Sequence variants of an antibody Fv designed against an AIG2-like domain protein

The target was a bacterial gamma-glutamylcyclotransferase AIG2-like domain-containing protein.

Target sequence: MYYFAYGSNLNQKQMKERCPDGKPLFTTVLPNYKLVFAGWSRQWRGGVASIKSLRGDRVRGAIYEVTESCLQRLDRYESGYSRLNVTVFGEDDEPIEAITYVKDGKLEDAAPSKDYLAVIQQGLRDWRLF

Starting Fv, numbered sequentially along each chain: VH: QVQLQESGPGLVKPSETLSLTCTVSGFSVSDHAWHWVRQAPGKGLEWLGVIQKSGSTKYNTPFTSRLTISVDTSKNQFSLKLSSVTAADTAVYYCARLRSSDDQHWGQGTLVTVSS VL: EIVLTQSPDFQSVTPKEKVTITCRASQSVHDILHWYQQKPDQSPKLLIKHASTLLSGIPSRFSGSGSGTDFTLTINSLEAEDAATYYCQQRYSYPVTFGQGTKLEIK

Backbone model:
Amino acid sequence: MYYFAYGSNLNQKQMKERCPDGKPLFTTVLPNYKLVFAGWSRQWRGGVASIKSLRGDRVRGAIYEVTESCLQRLDRYESGYSRLNVTVFGEDDEPIEAITYVKDGKLEDAAPSKDYLAVIQQGLRDWRLF
Amino acid sequence: QVQLQESGPGLVKPSETLSLTCTVSGFSVSDHAWHWVRQAPGKGLEWLGVIQKSGSTKYNTPFTSRLTISVDTSKNQFSLKLSSVTAADTAVYYCARLRSSDDQHWGQGTLVTVSS
Amino acid sequence: EIVLTQSPDFQSVTPKEKVTITCRASQSVHDILHWYQQKPDQSPKLLIKHASTLLSGIPSRFSGSGSGTDFTLTINSLEAEDAATYYCQQRYSYPVTFGQGTKLEIK
Repeated sequence: MYYFAYGSNLNQKQMKERCPDGKPLFTTVLPNYKLVFAGWSRQWRGGVASIKSLRGDRVRGAIYEVTESCLQRLDRYESGYSRLNVTVFGEDDEPIEAITYVKDGKLEDAAPSKDYLAVIQQGLRDWRLF
Repeated sequence: QVQLQESGPGLVKPSETLSLTCTVSGFSVSDHAWHWVRQAPGKGLEWLGVIQKSGSTKYNTPFTSRLTISVDTSKNQFSLKLSSVTAADTAVYYCARLRSSDDQHWGQGTLVTVSS
Repeated sequence: EIVLTQSPDFQSVTPKEKVTITCRASQSVHDILHWYQQKPDQSPKLLIKHASTLLSGIPSRFSGSGSGTDFTLTINSLEAEDAATYYCQQRYSYPVTFGQGTKLEIK
């Protein structure tokens, strides 16, 4: 099964720790959503990444191949998020059915911490996403 | 230069298996997704299936029980097998690399006739 | 499965006329819809990607529009070399599907 990462789980070192049997595959795009930072994370001391519907916008991210047991482990790390089934698109419009996480509830925008951004920035480098 | 070329028998008997190979030049077969498309004489284009970079396959609904697409990395080829053919399977068969970001690559097509 | 229905199936056209071909999807494909041209005994050729983006080397008389379920290919001043069969294709969802085709002939 496929997991679409757009936030700190782009960091492959972090993802390997959370989901040891997860396989990094390739970059993808989620259309009609926008990346936001919202809410508050006690771990990160700031807003955390989520997505909102926004027609015409898109979110860049990456696909991991994961097991159900890996998703159950990720559920524990994604406290306050819910699973969302999405269609993401790889190179040349290949549609891929994937699971992603979206922050629960209606949250106000909030700036992410420097530590959280650093993890995401390394994840972007891991996938050559800029 | 990227080239795709279909090869295989032009005549197949009913109830037998249609087997075609696409030879890929200019790319590694393991680095891309590869499609099969057919066109019955005088008819429209019909997508048969794809083998994705991961090795995962997707097949058009009518063919899920009869169609196998596979890759041979040692020969830089991918192939199609369609079992239990009838006259309705008579068509020109194309192999293709379907990209939207640059030039697409299609084979020139090979006619396969299903006849006794 | 997403069905694409083209209109018309066939059109006989005088040179320099404007030609409009439509493609209707049975459910939304957003903009993941492509237009192909196929001449007799040739492989299909991609003209327009993502509903409206013209490929390099395609004459500017070709244009595409639409999103969601309703799409249009336009040839603004038909030339004799444009006699061909035209197909829409969606890759938003598996299985990949084509429209049934629109054949253009020159009067």

All structures and binding outcomes below were predicted by computation, and none was measured.

The first step changed heavy arginine 97 to tyrosine in CDR-H3, where the arginine had no stable contact with the target. The variant was predicted to bind more strongly and became the parent sequence. Heavy Tyr97 hydrogen-bonded to Asp92 in a target loop, while light Arg91 lost its salt bridge to target Asp93. The phenol probably supplied a well-placed donor for the carboxylate.

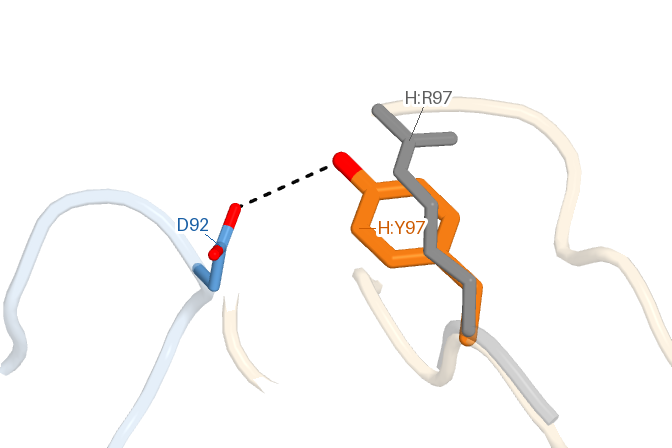
Heavy arginine 97 (gray, overlaid on the new pose) to tyrosine (orange), with target Asp92 (blue). Throughout, dashed lines are the polar contacts of just the one model drawn; the text follows the consensus of the predictions, so the two can differ.

The second step changed heavy lysine 53 to tyrosine in CDR-H2. The lysine had formed a salt bridge with target Glu91. The computed effect on binding was strongly unfavorable, and the change was dropped. No reliable pose emerged, possibly because the acidic target loop had lost a complementary charge.

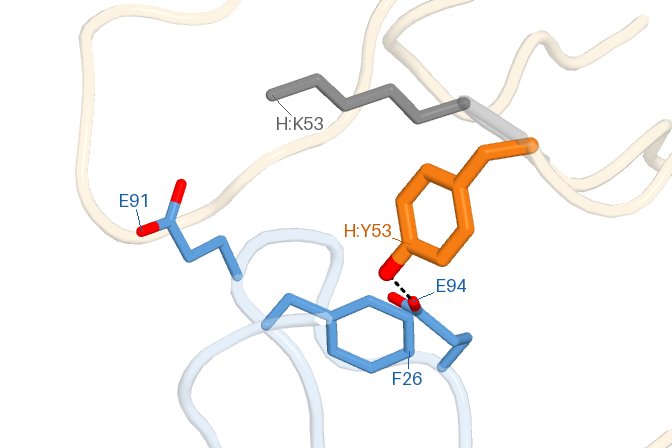
Heavy lysine 53 to tyrosine, with target Phe26, Glu91 and Glu94.

The third step changed light tyrosine 94 to aspartate in CDR-L3. The tyrosine had hydrogen-bonded to target Glu94 and rested against Pro95 in the same strand. This change was predicted to be highly detrimental and was not kept. The binder could not be placed with confidence. Aspartate probably gave up the ring's packing while bringing a negative charge near target Glu94.

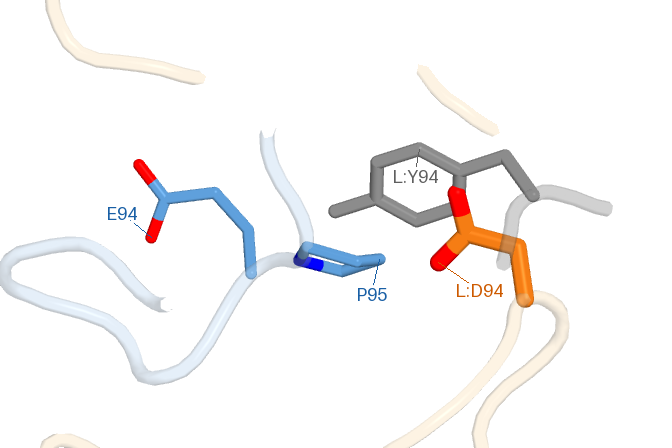
Light tyrosine 94 to aspartate, with target Glu94 and Pro95.

The fourth step combined heavy arginine 99 to lysine with light tyrosine 92 to glutamine. The CDR-H3 arginine had hydrogen-bonded to the backbone of target Glu91 and touched target Asp92, while the CDR-L3 tyrosine lay against target Thr87. The pair appeared favorable in the prediction, and both changes entered the parent sequence. Heavy Lys99 kept only the Asp92 contact, and light Gln92 hydrogen-bonded to Thr87. An amide may suit that threonine's hydroxyl, but neither change was tested alone.

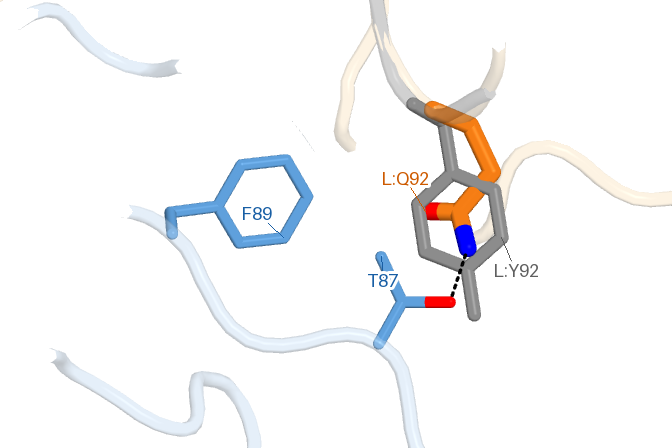
Light tyrosine 92 to glutamine, with target Thr87 and Phe89.

The fifth step changed heavy alanine 33 to histidine in CDR-H1. The alanine had hydrogen-bonded through its backbone to target Asp92 and sat against target Glu94. The predicted result was a large setback, so alanine stayed. Histidine kept those contacts, packed against Asp92 and added hydrogen bonds to Glu94 and the target Glu91 backbone, but heavy His32 no longer packed against Asp92. The extra bulk may have disturbed a close fit.

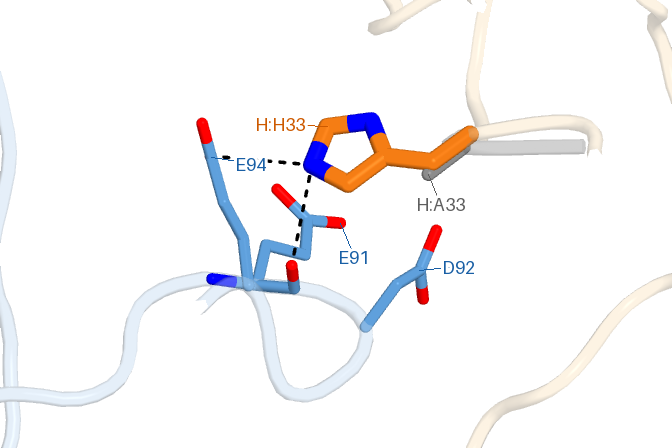
Heavy alanine 33 to histidine, with target Glu91, Asp92 and Glu94.

The sixth step paired heavy glutamine 52 to glutamate, in CDR-H2, with light glutamine 92 to threonine. The former glutamine had grazed target Glu94, and the latter had hydrogen-bonded to target Thr87. Carrying both changes, the binder was expected to attach far less firmly, and neither was retained. Its pose was uncertain. Repulsion from Glu94 or the shorter reach of threonine could have been responsible.

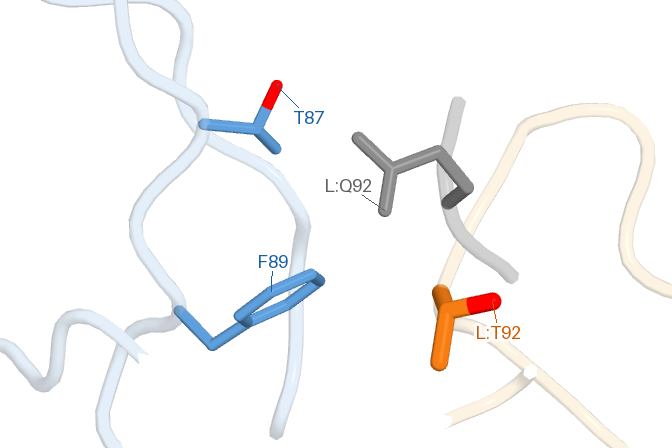
Light glutamine 92 to threonine, with target Thr87 and Phe89.

The seventh step changed light aspartate 31 to leucine in CDR-L1. The aspartate had hydrogen-bonded to Asn32 in a target loop. On evaluation, this variant was predicted to bind much more weakly than the parent sequence and was set aside. No dependable complex was obtained, perhaps because a hydrocarbon side chain cannot accept that hydrogen bond.

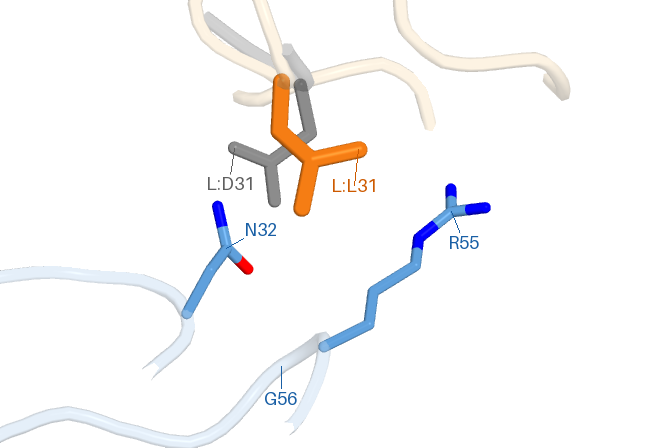
Light aspartate 31 to leucine, overlaid on the earlier pose, with target Asn32, Arg55 and Gly56.

The eighth step changed light aspartate 31 to proline, again replacing the partner of target Asn32. The modelled effect was strongly unfavorable, and aspartate remained. The proline lay against target Pro31, heavy Lys99 gained a salt bridge to target Glu91, and light Ile32 and His34 reached target Asp93. However, heavy His32 and Ala33 lost their hold on target Asp92, suggesting a shift into a poorer arrangement.

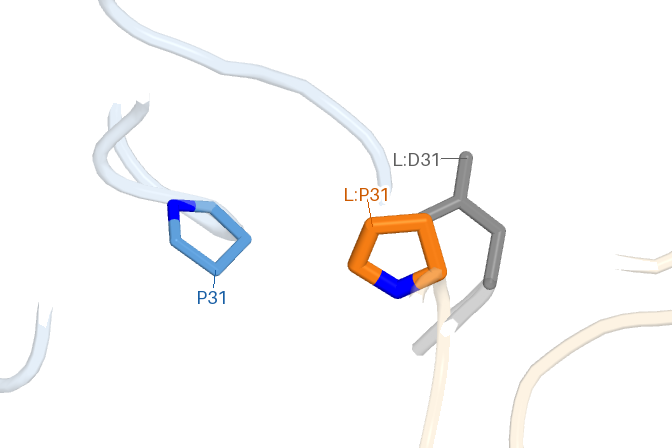
Light aspartate 31 to proline, with the earlier binder overlaid on the new pose beside target Pro31.

The ninth step changed heavy alanine 33 to tyrosine, at the position touching target Asp92 and Glu94. Applied to the parent sequence, this was predicted to be detrimental and was not adopted. The ring contacted target Glu91, Asp92 and Glu94 and hydrogen-bonded to the last, while heavy His35, heavy Gln52 and light Arg91 also gained hydrogen bonds. These gains apparently did not offset losing the backbone bond to Asp92 and that residue's contacts with heavy His32 and Lys99.

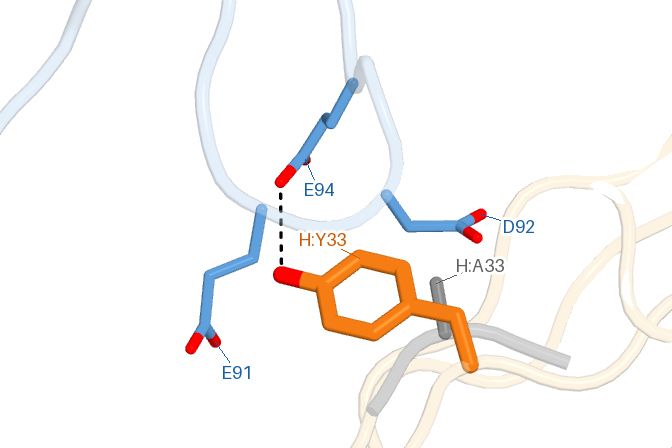
Heavy alanine 33 to tyrosine, with target Glu91, Asp92 and Glu94.

The tenth step combined heavy histidine 32 to aspartate with light aspartate 31 to tyrosine. The CDR-H1 histidine had packed against and hydrogen-bonded to target Asp92, and the aspartate had bonded to target Asn32. Together the changes seemed very unfavorable to predicted binding, and both were discarded. No trustworthy pose resulted. A carboxylate facing Asp92, loss of the Asn32 bond, or both might explain this.

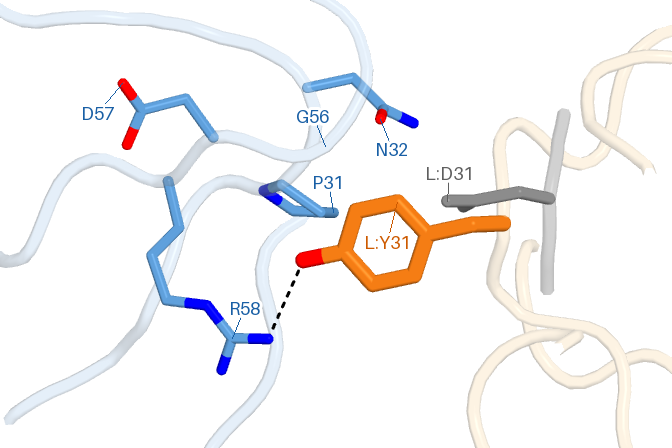
Light aspartate 31 to tyrosine, with target Pro31, Asn32, Gly56, Asp57 and Arg58.

The eleventh step changed heavy alanine 33 to lysine, where alanine met target Asp92 and Glu94. The computed outcome was a major setback, leaving the parent sequence unchanged. The complex could not be modelled reliably. As with histidine and tyrosine, size was the likely difficulty, even with a charge complementary to the target.

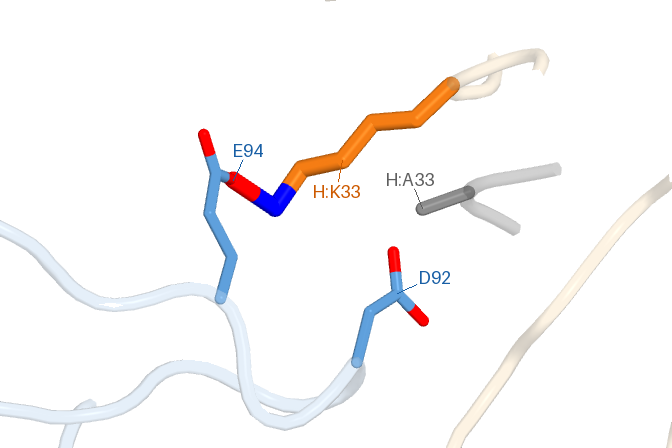
Heavy alanine 33 to lysine, with target Asp92 and Glu94.

The twelfth step changed light tyrosine 94 to tryptophan. At this stage the tyrosine touched only target Pro95. With tryptophan, the binder was expected to attach more firmly, and it became the parent sequence. Light Trp94 covered target Glu94 and Pro95 and hydrogen-bonded to the proline's backbone. Light Arg91 gained a bond to the target Asp92 backbone and light Gln92 packed against target Thr87, while heavy Lys99 lost its Asp92 contact. The broader indole probably fitted this strand better.

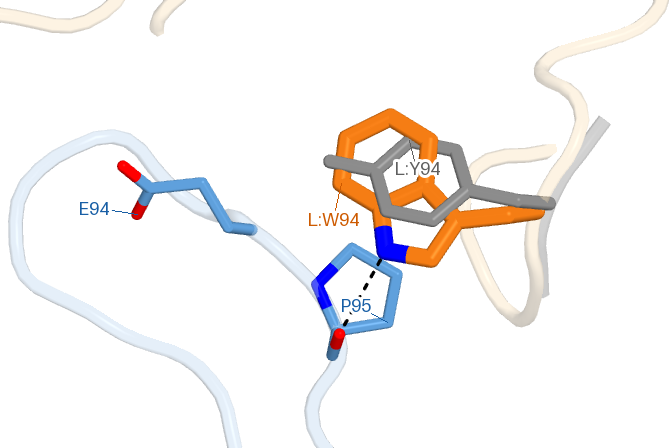
Light tyrosine 94 to tryptophan, with target Glu94 and Pro95.

The thirteenth step changed heavy tyrosine 97 to glycine. The tyrosine had both packed against and hydrogen-bonded to target Asp92. This variant was predicted to bind far more weakly and was rejected. Glycine made no lasting contact, and heavy Lys99 and light Arg91 lost their bonds to the target backbone, although heavy Gln52 and Lys99 gained other contacts. A substantial side chain here may help seat the acidic loop.

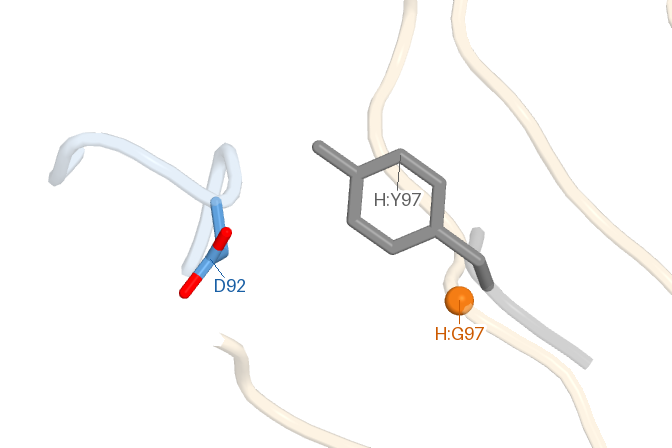
Heavy tyrosine 97 to glycine, with target Asp92.

The fourteenth step changed heavy tyrosine 97 to arginine, returning this partner of target Asp92 to its starting identity. The predicted effect was roughly neutral, and tyrosine was kept. Arginine now packed against Asp92 and formed a salt bridge with it, and heavy Lys99 touched it again. The intervening changes may have allowed arginine a contact it had lacked at the start.

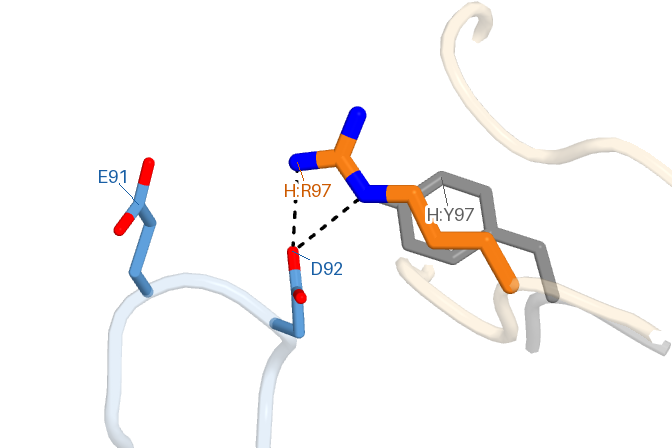
Heavy tyrosine 97 to arginine, with target Glu91 and Asp92.

The best design came from the twelfth step and carried heavy Tyr97 and Lys99 with light Gln92 and Trp94. Its predicted binding was far better than that of the starting Fv, and its interface was modelled with confidence.

Final sequence: VH: QVQLQESGPGLVKPSETLSLTCTVSGFSVSDHAWHWVRQAPGKGLEWLGVIQKSGSTKYNTPFTSRLTISVDTSKNQFSLKLSSVTAADTAVYYCAYLKSSDDQHWGQGTLVTVSS VL: EIVLTQSPDFQSVTPKEKVTITCRASQSVHDILHWYQQKPDQSPKLLIKHASTLLSGIPSRFSGSGSGTDFTLTINSLEAEDAATYYCQQRQSWPVTFGQGTKLEIK

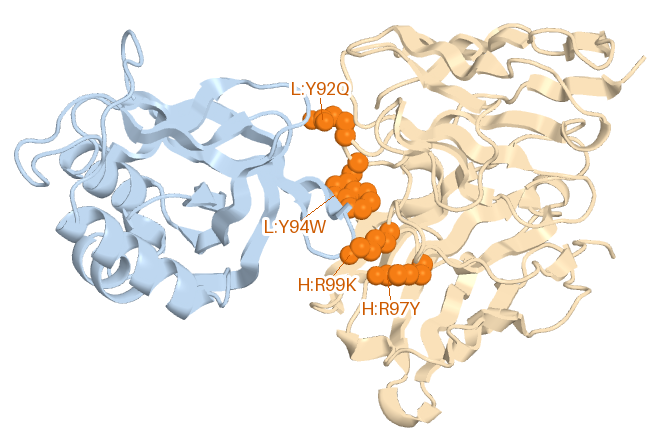
The final complex, with the target pale blue, the binder pale orange and side chains differing from the start as orange spheres.

Overall, the predictions favored surrounding target Asp92 with hydrogen-bond donors: heavy His32, the backbone of a small heavy Ala33, and tyrosine or, in the final background, arginine at heavy 97. Heavy Lys99, heavy Ser100 and light Arg91 added bonds along target residues 91 to 93. In the light chain, the predictions favored a large aromatic at 94 against target Pro95 and aspartate at 31 for target Asn32. Light Gln92, Ile32 and the Gly66 backbone met target Thr87, Phe89 and Arg55, respectively. The predictions disfavored bulk at heavy 33, glycine at heavy 97, tyrosine in place of heavy Lys53, and the replacements tried for light Asp31. Every variant adding a carboxylate near the target's acidic stretch also fared poorly, although only light Asp94 was tested alone.